# Antibody replacements against a bacterial GTP-binding protein

Target, a bacterial GTP-binding protein: MIQKHILTEEFPEFAEKIHTLKVEDAHFKKLFDEFDELDHEIYRIESDAEPAADETLNDLRVKRVHLKDGIYQYLTSK

Starting antibody Fv, numbered sequentially along each chain: VH: EVKLQESGGGLVQPGGSMKLSCVASGFTFSEKEMSWVRQSPEKGLEWVAEILTKKYGYATHYAESVKGKFIISRDDSKSRLYLQMNSLRAEDTGIYYCVLRDFFNPELQYWGQGTSVTVSS VL: DIQLTQSPAFMAASPGEKVTITCSVSSSSSASYLHWYQQKSETSPKPWIYGTSNLASGVPVRFSGSGSGTSYSLTISSMEAEDAATYYCQQERIFSSTFGGGTKLEIK

Predicted starting complex, target first:
């Protein structure tokens, strides 16, 4: 199933905190934007709007997991 | 105390190859992303490559200027980071630094002393 | 493709002078988050300011960082001889990084 990954749906327990930090924490805003940019790139490839090798897509998916894990750690430390 | 010590630099002919090494201590190496950054008088500081941990399949990223020429790798059992440099050219001359950084906690950053690479005929 | 332009490339300042070094970021999607490094002769770069305005451990309070969008600066409120160094700005992304060309600051 091809779909965008929305951080508030990935971390429903942090939904309100995510909204707050996007406005009040410049570092979190940067992390959020980096995740959104990466997810958008993956979405373009998965929807065939942009061609890529299977290895490239798998590499980007690993990077997305890594970024998601780091954002989770950030959320739990605040 | 975090320590990073690079080695393996020296003089090499254009078109040649060289492998840099970095020994790490004072932290759990296998849990940390690692990077190479280089410096030359002409171009200043340039990020070169990074490698993630085993949890993320040792995924790598390269600067466009070295993509296809350089290979970053790591040996977690020896706490070592490597940079295999191939098809070397004069513009690859510089000091190469082993860097520990945490993108998610940017205040935590450590650099080695650097190893000098000279590409000259 | 992000480019960082530091200005000036070189400057000298007398003890007690206010010093301002600037860093311009080329991308319209540029981060509001920039790092600064201090490098003295024959040593590796030292983290100096992170996240635009936060001083790294041990950095004197006469240093400050500011900026947003595409324009950032490092300021020394009162120049001291030990502040003579080369300063680099950096925009860090999760899977890549770009440095400015450096500003060499000397004491008069």
């Amino acid at each position: 199933m091809i779909q965008k990954h929305i951080l508030t749906e990935e971390f429903p327990e942090f939904a309100e905190k995510i909204h707050t930090l996007k406005v009040e924490d410049a570092h979190f805003k940067k992390l959020f934007d980096e995740f959104d940019e990466l997810d958008h790139e993956i979405y373009r490839i998965e929807s065939d709007a942009e061609p890529a090798a299977d290895e490239t897509l798998n590499d980007l998916r690993v990077k997305r997991v890594h970024l998601k894990d780091g954002i989770y750690q950030y959320l739990t430390s605040k | 105390e975090v320590k990073l010590q690079e080695s393996g630099g020296g003089l090499v002919q254009p078109g040649g190859s060289m492998k840099l090494s970095c020994v790490a201590s004072g932290f759990t190496f296998s849990e940390k992303e690692m990077s190479w950054v280089r410096q030359s008088p002409e171009k200043g500081l340039e990020w070169v490559a990074e490698i993630l941990t085993k949890k993320y399949g040792y995924a790598t990223h390269y600067a466009e200027s070295v993509k296809g020429k350089f290979i970053i790798s790591r040996d977690d059992s020896k706490s070592r980071l490597y940079l295999q440099m191939n098809s070397l050219r004069a513009e690859d001359t510089g000091i190469y630094y082993c860097v520990l950084r945490d993108f998610f906690n940017p205040e935590l950053q450590y650099w080695g002393q650097g190893t000098s690479v000279t590409v000259s005929s | 493709d992000i480019q960082l332009t530091q200005s000036p490339a070189f400057m000298a300042a007398s003890p007690g002078e206010k010093v301002t070094i600037t860093c311009s970021v080329s991308s319209s999607s540029s981060a509001s988050y920039l790092h600064w490094y201090q490098q003295k002769s024959e040593t590796s770069p030292k983290p100096w300011i992170y996240g635009t305005s936060n001083l790294a451990s041990g950095v004197p309070v006469r240093f400050s960082g500011s900026g947003s969008g595409t324009s950032y600066s490092l300021t020394i409120s009162s120049m001291e001889a030990e502040d003579a160094a080369t300063y680099y700005c950096q925009q860090e992304r999760i899977f890549s990084s770009t440095f400015g060309g450096g500003t060499k600051l000397e004491i008069k």

Every structure and outcome here is a model's prediction, not a laboratory measurement.

## Mutant 1

What does heavy-chain K55R + F104D + P106N do to the starting template?

Prediction: Computed binding drops sharply, and no reliable pose emerges. In the template, CDR-H3 Phe104 rests against target Leu31, His66, Leu67 and Gly70. A charged aspartate probably suits this largely nonpolar patch poorly, though the other replacements may contribute.

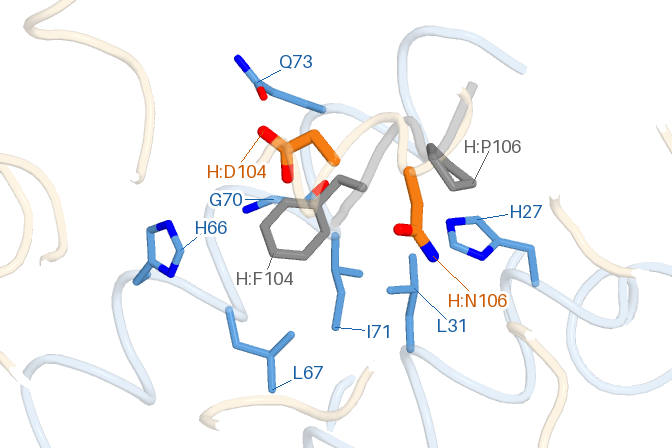
Heavy-chain F104D + P106N on the template's pose near target His27, Leu31 and Leu67, with old side chains gray, new ones orange and target residues blue. The close-ups each come from a single predicted structure, whose polar contacts are dashed; the description keeps to bonds found in a majority of the models.

## Mutant 2

How does heavy-chain E33D + Y56D with light-chain E92V fare?

Prediction: A large predicted loss, with no dependable pose. The template's CDR-H2 Tyr56 lies along target Val62, Val65 and His66 and hydrogen-bonds to Asp69. Aspartate would remove the ring and could repel that acid, but it is not tested alone.

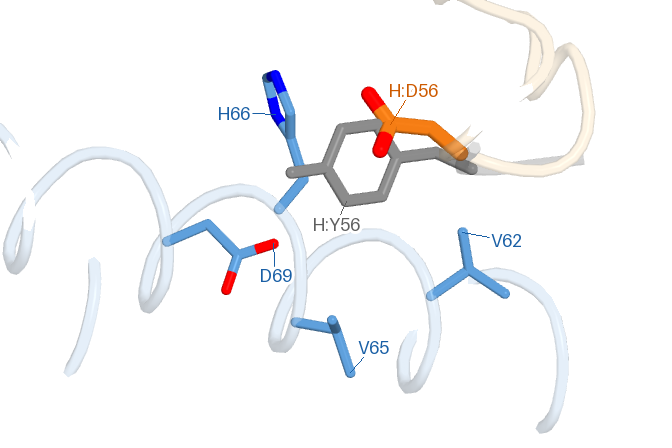
Heavy-chain Y56D on the template's pose, beside target Val62, Val65, His66 and Asp69.

## Mutant 3

What follows from light-chain F95Y?

Prediction: Computed binding goes up. This CDR-L3 ring keeps its packing on target Lys63, adds packing on His66, and hydrogen-bonds to His66 and the Lys63 backbone. The added hydroxyl probably helps by finding polar partners beside the ring. This mutant becomes the template.

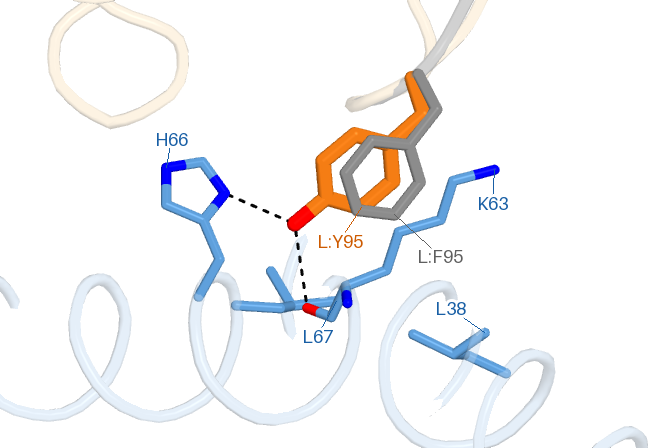
Light-chain F95Y beside target Leu38, Lys63, His66 and Leu67.

## Mutant 4

What about heavy-chain F104D with light-chain R93E + I94K?

Prediction: Computed binding falls steeply, leaving no trustworthy pose. The template's light-chain Arg93 pairs with target Glu37, and its neighbor Ile94 touches target Leu31, Glu34 and Leu67. Reversing the first charge and placing charges beside the leucines could each do harm.

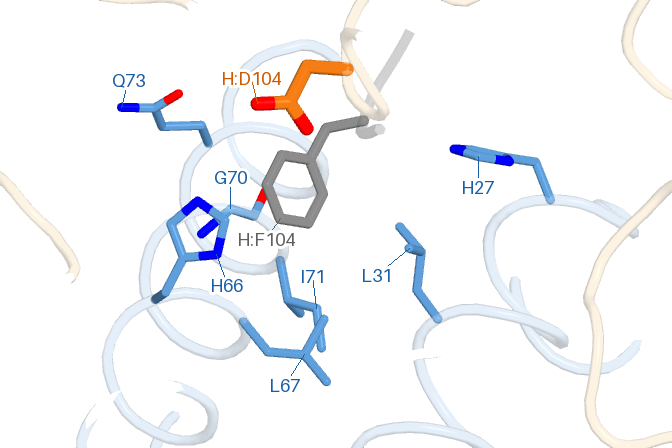
Heavy-chain F104D on the template's pose, near target Leu31, His66, Leu67 and Gly70.

## Mutant 5

How does heavy-chain F104Y with light-chain Y33T + R93K compare?

Prediction: The predicted loss is large, and the pose is unresolved. Threonine removes the CDR-L1 ring covering target Ala26, His27 and Lys30, while the new heavy-chain tyrosine brings a hydroxyl toward nonpolar surface. Either might matter, even though lysine preserves the charge facing target Glu37.

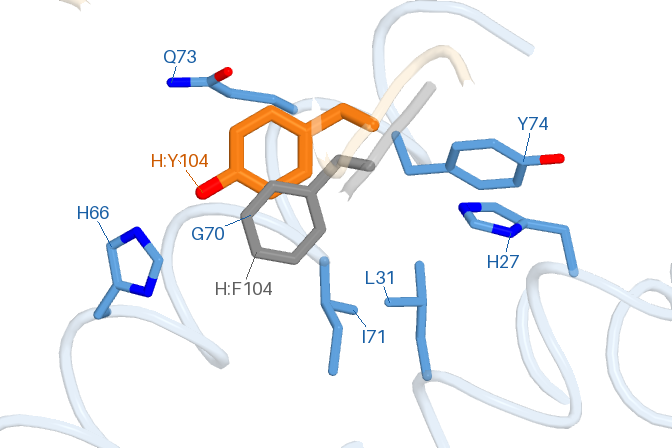
Heavy-chain F104Y near target Leu31, His66, Gly70 and Tyr74.

## Mutant 6

What happens with heavy-chain Y56S + F104G and light-chain I94L?

Prediction: Computed binding goes far down, with no convincing pose. Both heavy-chain rings that flank target His66 disappear. The lost packing is a plausible cause, and the milder leucine replacement cannot be judged separately.

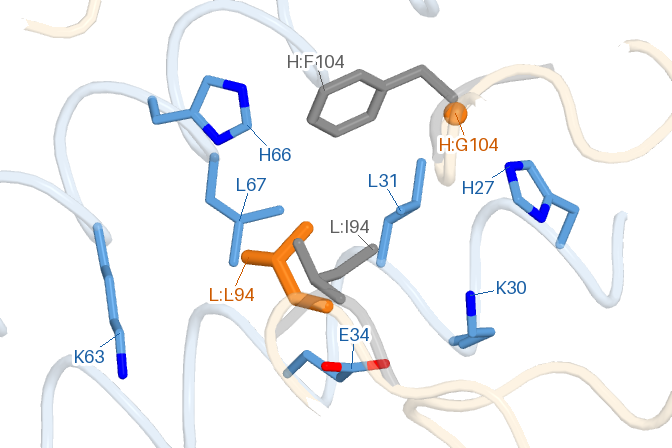
Light-chain I94L and heavy-chain F104G on the template's pose, near target Leu31, Glu34 and Leu67.

## Mutant 7

What does heavy-chain Y56N do alone?

Prediction: A predicted loss. Asparagine still touches target His66 but gives up the packing on Val65 and Asp69 and the hydrogen bond to Asp69. Heavy-chain Lys55 also loses its salt bridge to that acid. Tyrosine's reach and broad face appear to matter here.

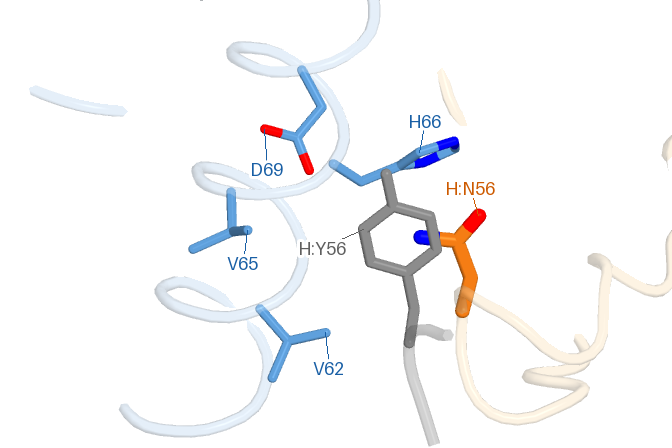
Heavy-chain Y56N beside target Val62, Val65, His66 and Asp69.

## Mutant 8

Where does heavy-chain L52A + N105D with light-chain Y95F lead?

Prediction: Computed binding goes down. Light-chain Phe95 keeps its packing but cannot make tyrosine's hydrogen bonds, consistent with mutant 3. Heavy-chain Ala52 only grazes target His66, which leucine packed against, and heavy-chain position 105 stays peripheral.

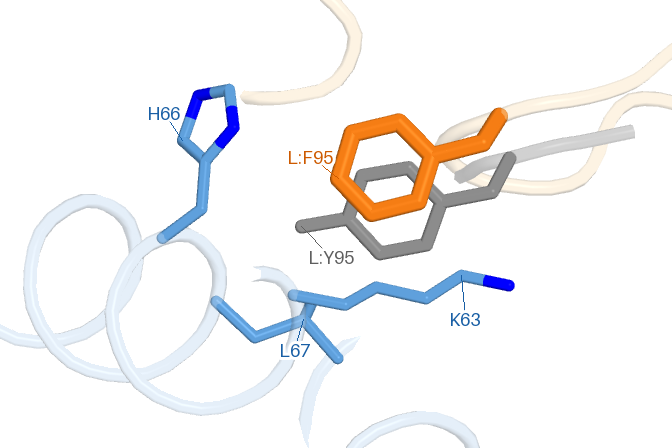
Light-chain Y95F beside target Lys63, His66 and Leu67.

## Mutant 9

What results from heavy-chain Y56N with light-chain R93Y + Y95F?

Prediction: This is a large predicted loss. Light-chain Tyr93 still touches target Glu34 but lacks the salt bridge to Glu37. The other replacements remove hydrogen bonds to target Asp69, Lys63 and His66, so the costs probably accumulate.

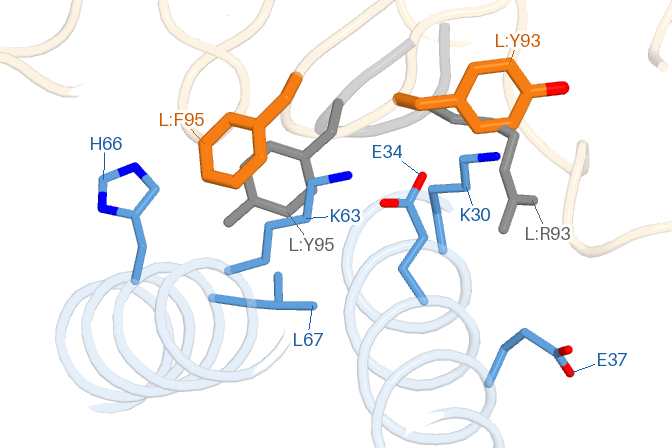
Light-chain Y95F + R93Y near target Glu34, Glu37, Lys63 and His66.

## Mutant 10

How does heavy-chain F104V + P106I with light-chain Y95W perform?

Prediction: A predicted gain, as CDR-H3 rearranges. Heavy-chain Val104 sits against target Gly70, Gln73 and Tyr74, while heavy-chain Phe103 takes over Leu31, Leu67 and Gly70. Heavy-chain Ile106 keeps proline's contact with target His27. Light-chain Trp95 loses tyrosine's hydrogen bonds but packs on target Leu38 and Lys63.

Broader packing may explain the gain, though no replacement is isolated. All three enter the template.

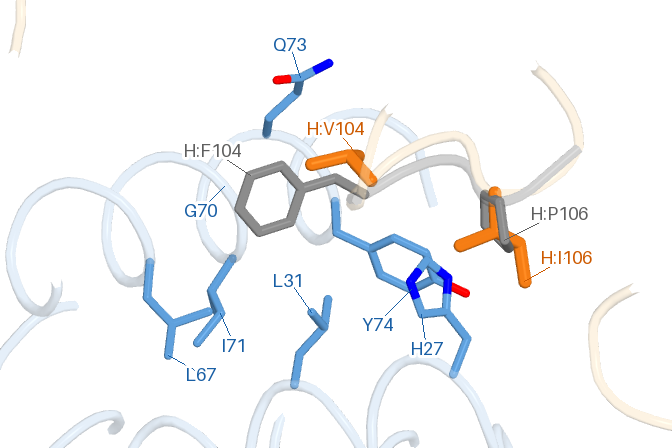
Heavy-chain F104V + P106I near target His27, Gly70, Gln73 and Tyr74.

## Mutant 11

What is the effect of heavy-chain V104H?

Prediction: Computed binding plunges, and no reliable pose remains. Valine's site against target Gly70, Gln73 and Tyr74 seems to favor a nonpolar side chain. Histidine's ring might also disturb the loop's arrangement.

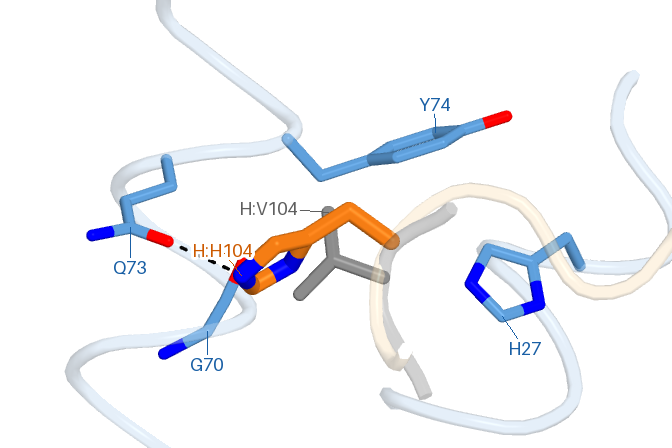
Heavy-chain V104H near target His27, Gly70, Gln73 and Tyr74.

## Mutant 12

What comes of heavy-chain E33D + L52V + K55L?

Prediction: Computed binding goes up. Heavy-chain Val52 still packs on target His66, but Asp33 in CDR-H1 gives up glutamate's hydrogen bond to it. Heavy-chain Leu55 drops the salt bridge to target Asp69 and makes no lasting contact. The contacts do not explain the gain. The template takes all three replacements.

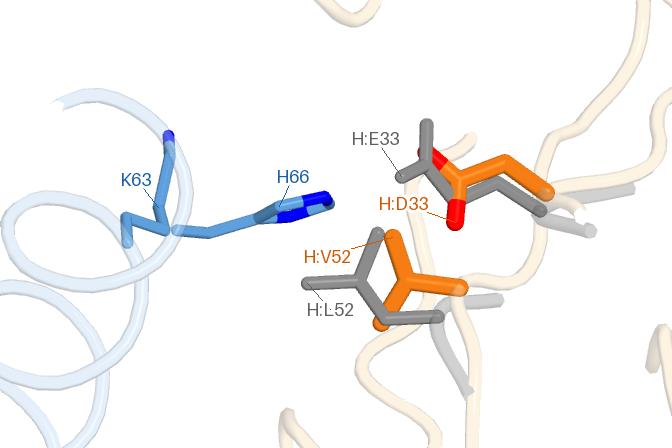
Heavy-chain L52V + E33D beside target Lys63 and His66.

## Mutant 13

How does heavy-chain D33T + V104T with light-chain Y33L fare?

Prediction: A steep predicted loss, without a credible pose. Threonine resembles heavy-chain Val104 in shape but adds polarity, and light-chain Leu33 lacks the ring that lay on target Ala26, His27 and Lys30. Either could be responsible.

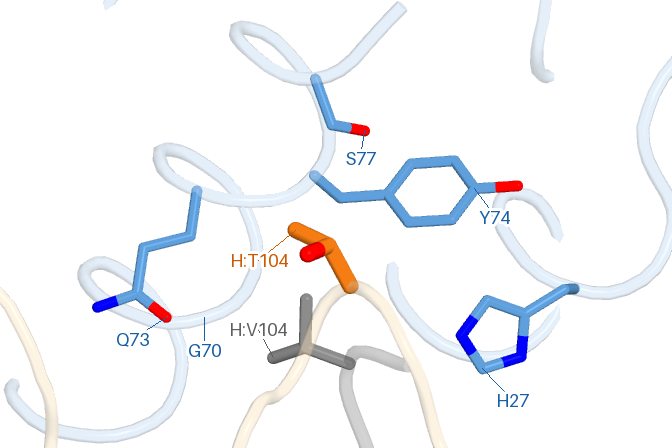
Heavy-chain V104T near target Gly70, Gln73, Tyr74 and Ser77.

## Mutant 14

What about heavy-chain F103W with light-chain S32Y + Y33T?

Prediction: Computed binding declines. Heavy-chain Trp103 keeps phenylalanine's contacts. Light-chain Tyr32 packs on target Lys29 and Lys30, but neighboring Thr33 retains only Lys30. Moving the ring one position apparently fails to make up for uncovering target Ala26 and His27, though tryptophan's bulk may also count.

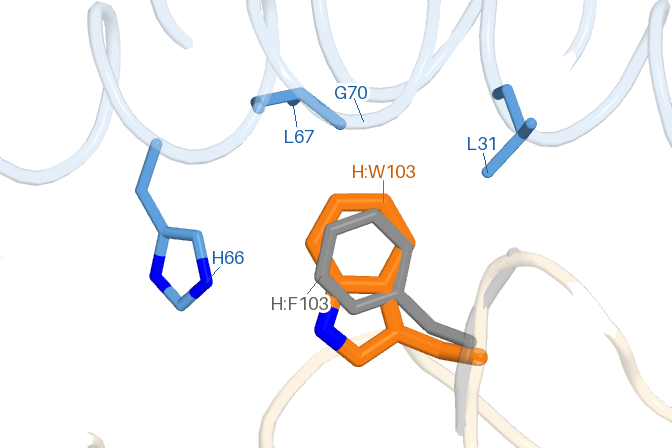
Heavy-chain F103W beside target Leu31, His66, Leu67 and Gly70.

## Mutant 15

What does heavy-chain D33W with light-chain Y33T + I94A produce?

Prediction: The predicted loss is large, and the pose shifts. Heavy-chain Trp33 packs on target His66, Asp69 and Gly70 and hydrogen-bonds to Asp69, while heavy-chain Tyr56 loses its own bond there. Light-chain Thr33 has no stable contact, and Ala94 keeps only target Leu67. The new contacts seem insufficient to offset those lost.

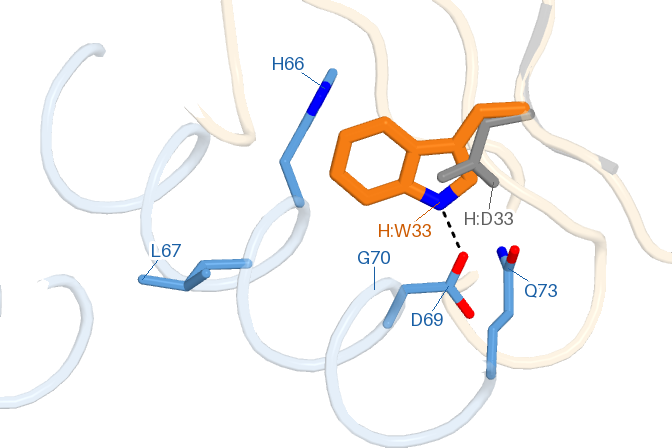
Heavy-chain D33W near target His66, Asp69 and Gly70, with the template laid onto the mutant's pose.

## Mutant 16

How does heavy-chain V52Q + Y56S + V104Q compare?

Prediction: Computed binding goes down heavily, and the model settles on no pose. Polar side chains replace residues that packed on target Val65, His66, Gly70 and Tyr74. This agrees with mutants 7 and 11, without showing which replacement costs most.

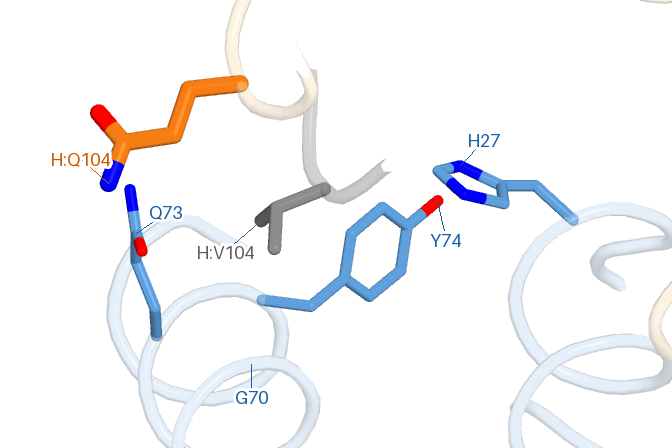
Heavy-chain V104Q on the template's pose, near target Gly70, Gln73 and Tyr74.

## Mutant 17

What happens with heavy-chain V52I + V104F and light-chain W95F?

Prediction: A predicted loss. Heavy-chain Phe104 reclaims target Leu31, His66, Leu67 and Gly70, leaving Gln73 and Tyr74, while heavy-chain Phe103 moves toward target Lys30 and Glu34. The other replaced positions keep their contacts. This suggests that a small residue at heavy-chain 104 allows the more favorable loop arrangement.

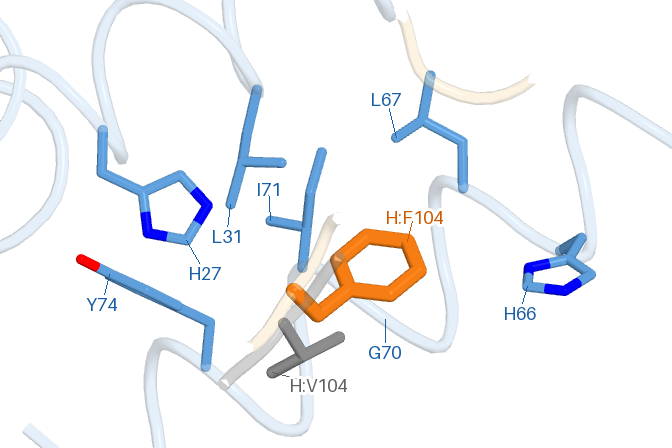
Heavy-chain V104F near target Leu31, His66, Leu67 and Gly70.

## Mutant 18

What follows from heavy-chain F103Q with light-chain Y33R + I94V?

Prediction: Computed binding falls a long way, with no dependable pose. Glutamine removes the ring covering target Leu31, His66, Leu67 and Gly70, arginine could repel target Lys30, and valine shortens another contact with the leucines. Their separate effects are unknown.

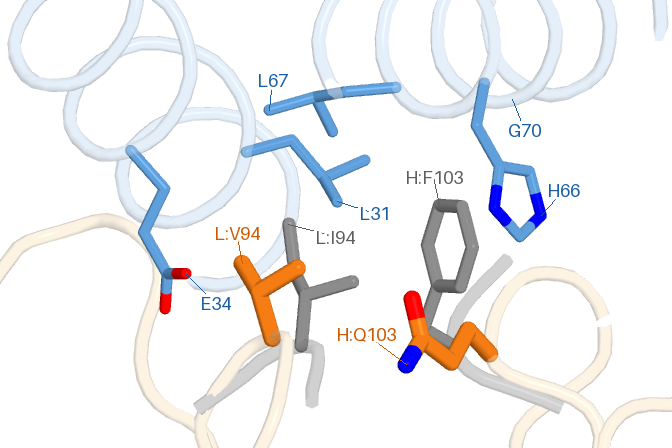
Heavy-chain F103Q and light-chain I94V on the template's pose, near target Leu31, Glu34 and Leu67.

## What this target wants

The best design is mutant 12, carrying heavy-chain E33D + L52V + K55L + F104V + P106I and light-chain F95W. It shows a large predicted gain over the start, with moderate confidence in its interface.

Final sequence: VH: EVKLQESGGGLVQPGGSMKLSCVASGFTFSEKDMSWVRQSPEKGLEWVAEIVTKLYGYATHYAESVKGKFIISRDDSKSRLYLQMNSLRAEDTGIYYCVLRDFVNIELQYWGQGTSVTVSS VL: DIQLTQSPAFMAASPGEKVTITCSVSSSSSASYLHWYQQKSETSPKPWIYGTSNLASGVPVRFSGSGSGTSYSLTISSMEAEDAATYYCQQERIWSSTFGGGTKLEIK

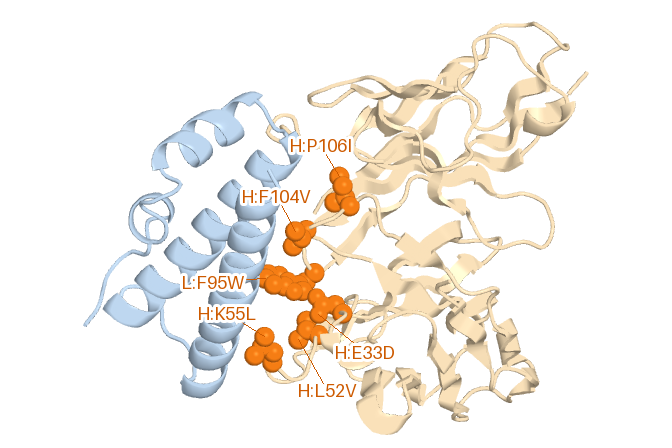
The final complex, with the target pale blue, the binder pale orange and side chains that differ from the start as orange spheres.

The predictions favor nonpolar packing across the target's helices. In the heavy chain, that means Phe103 on target Leu31, His66, Leu67 and Gly70, with a small nonpolar Val104 reaching Gln73 and Tyr74. Heavy-chain Tyr56 supplies a ring and a hydrogen bond at target Asp69, while Val52 and Ile106 cover target His66 and His27, respectively.

In the light chain, they favor Tyr33 over target Ala26, His27 and Lys30, positive Arg93 facing Glu34 and Glu37, and hydrophobic Ile94 against the target leucines. Light-chain position 95 suits tyrosine or tryptophan beside target Lys63 and His66. Many of these preferences rest on combined replacements and remain tentative.

The predictions disfavor polar or charged residues at heavy-chain 104 and removal of the ring at heavy-chain 56, each supported by a single-replacement mutant. Every mutant lacking light-chain Tyr33 or Arg93 also shows a predicted loss, whereas the salt bridge from heavy-chain Lys55 appears dispensable.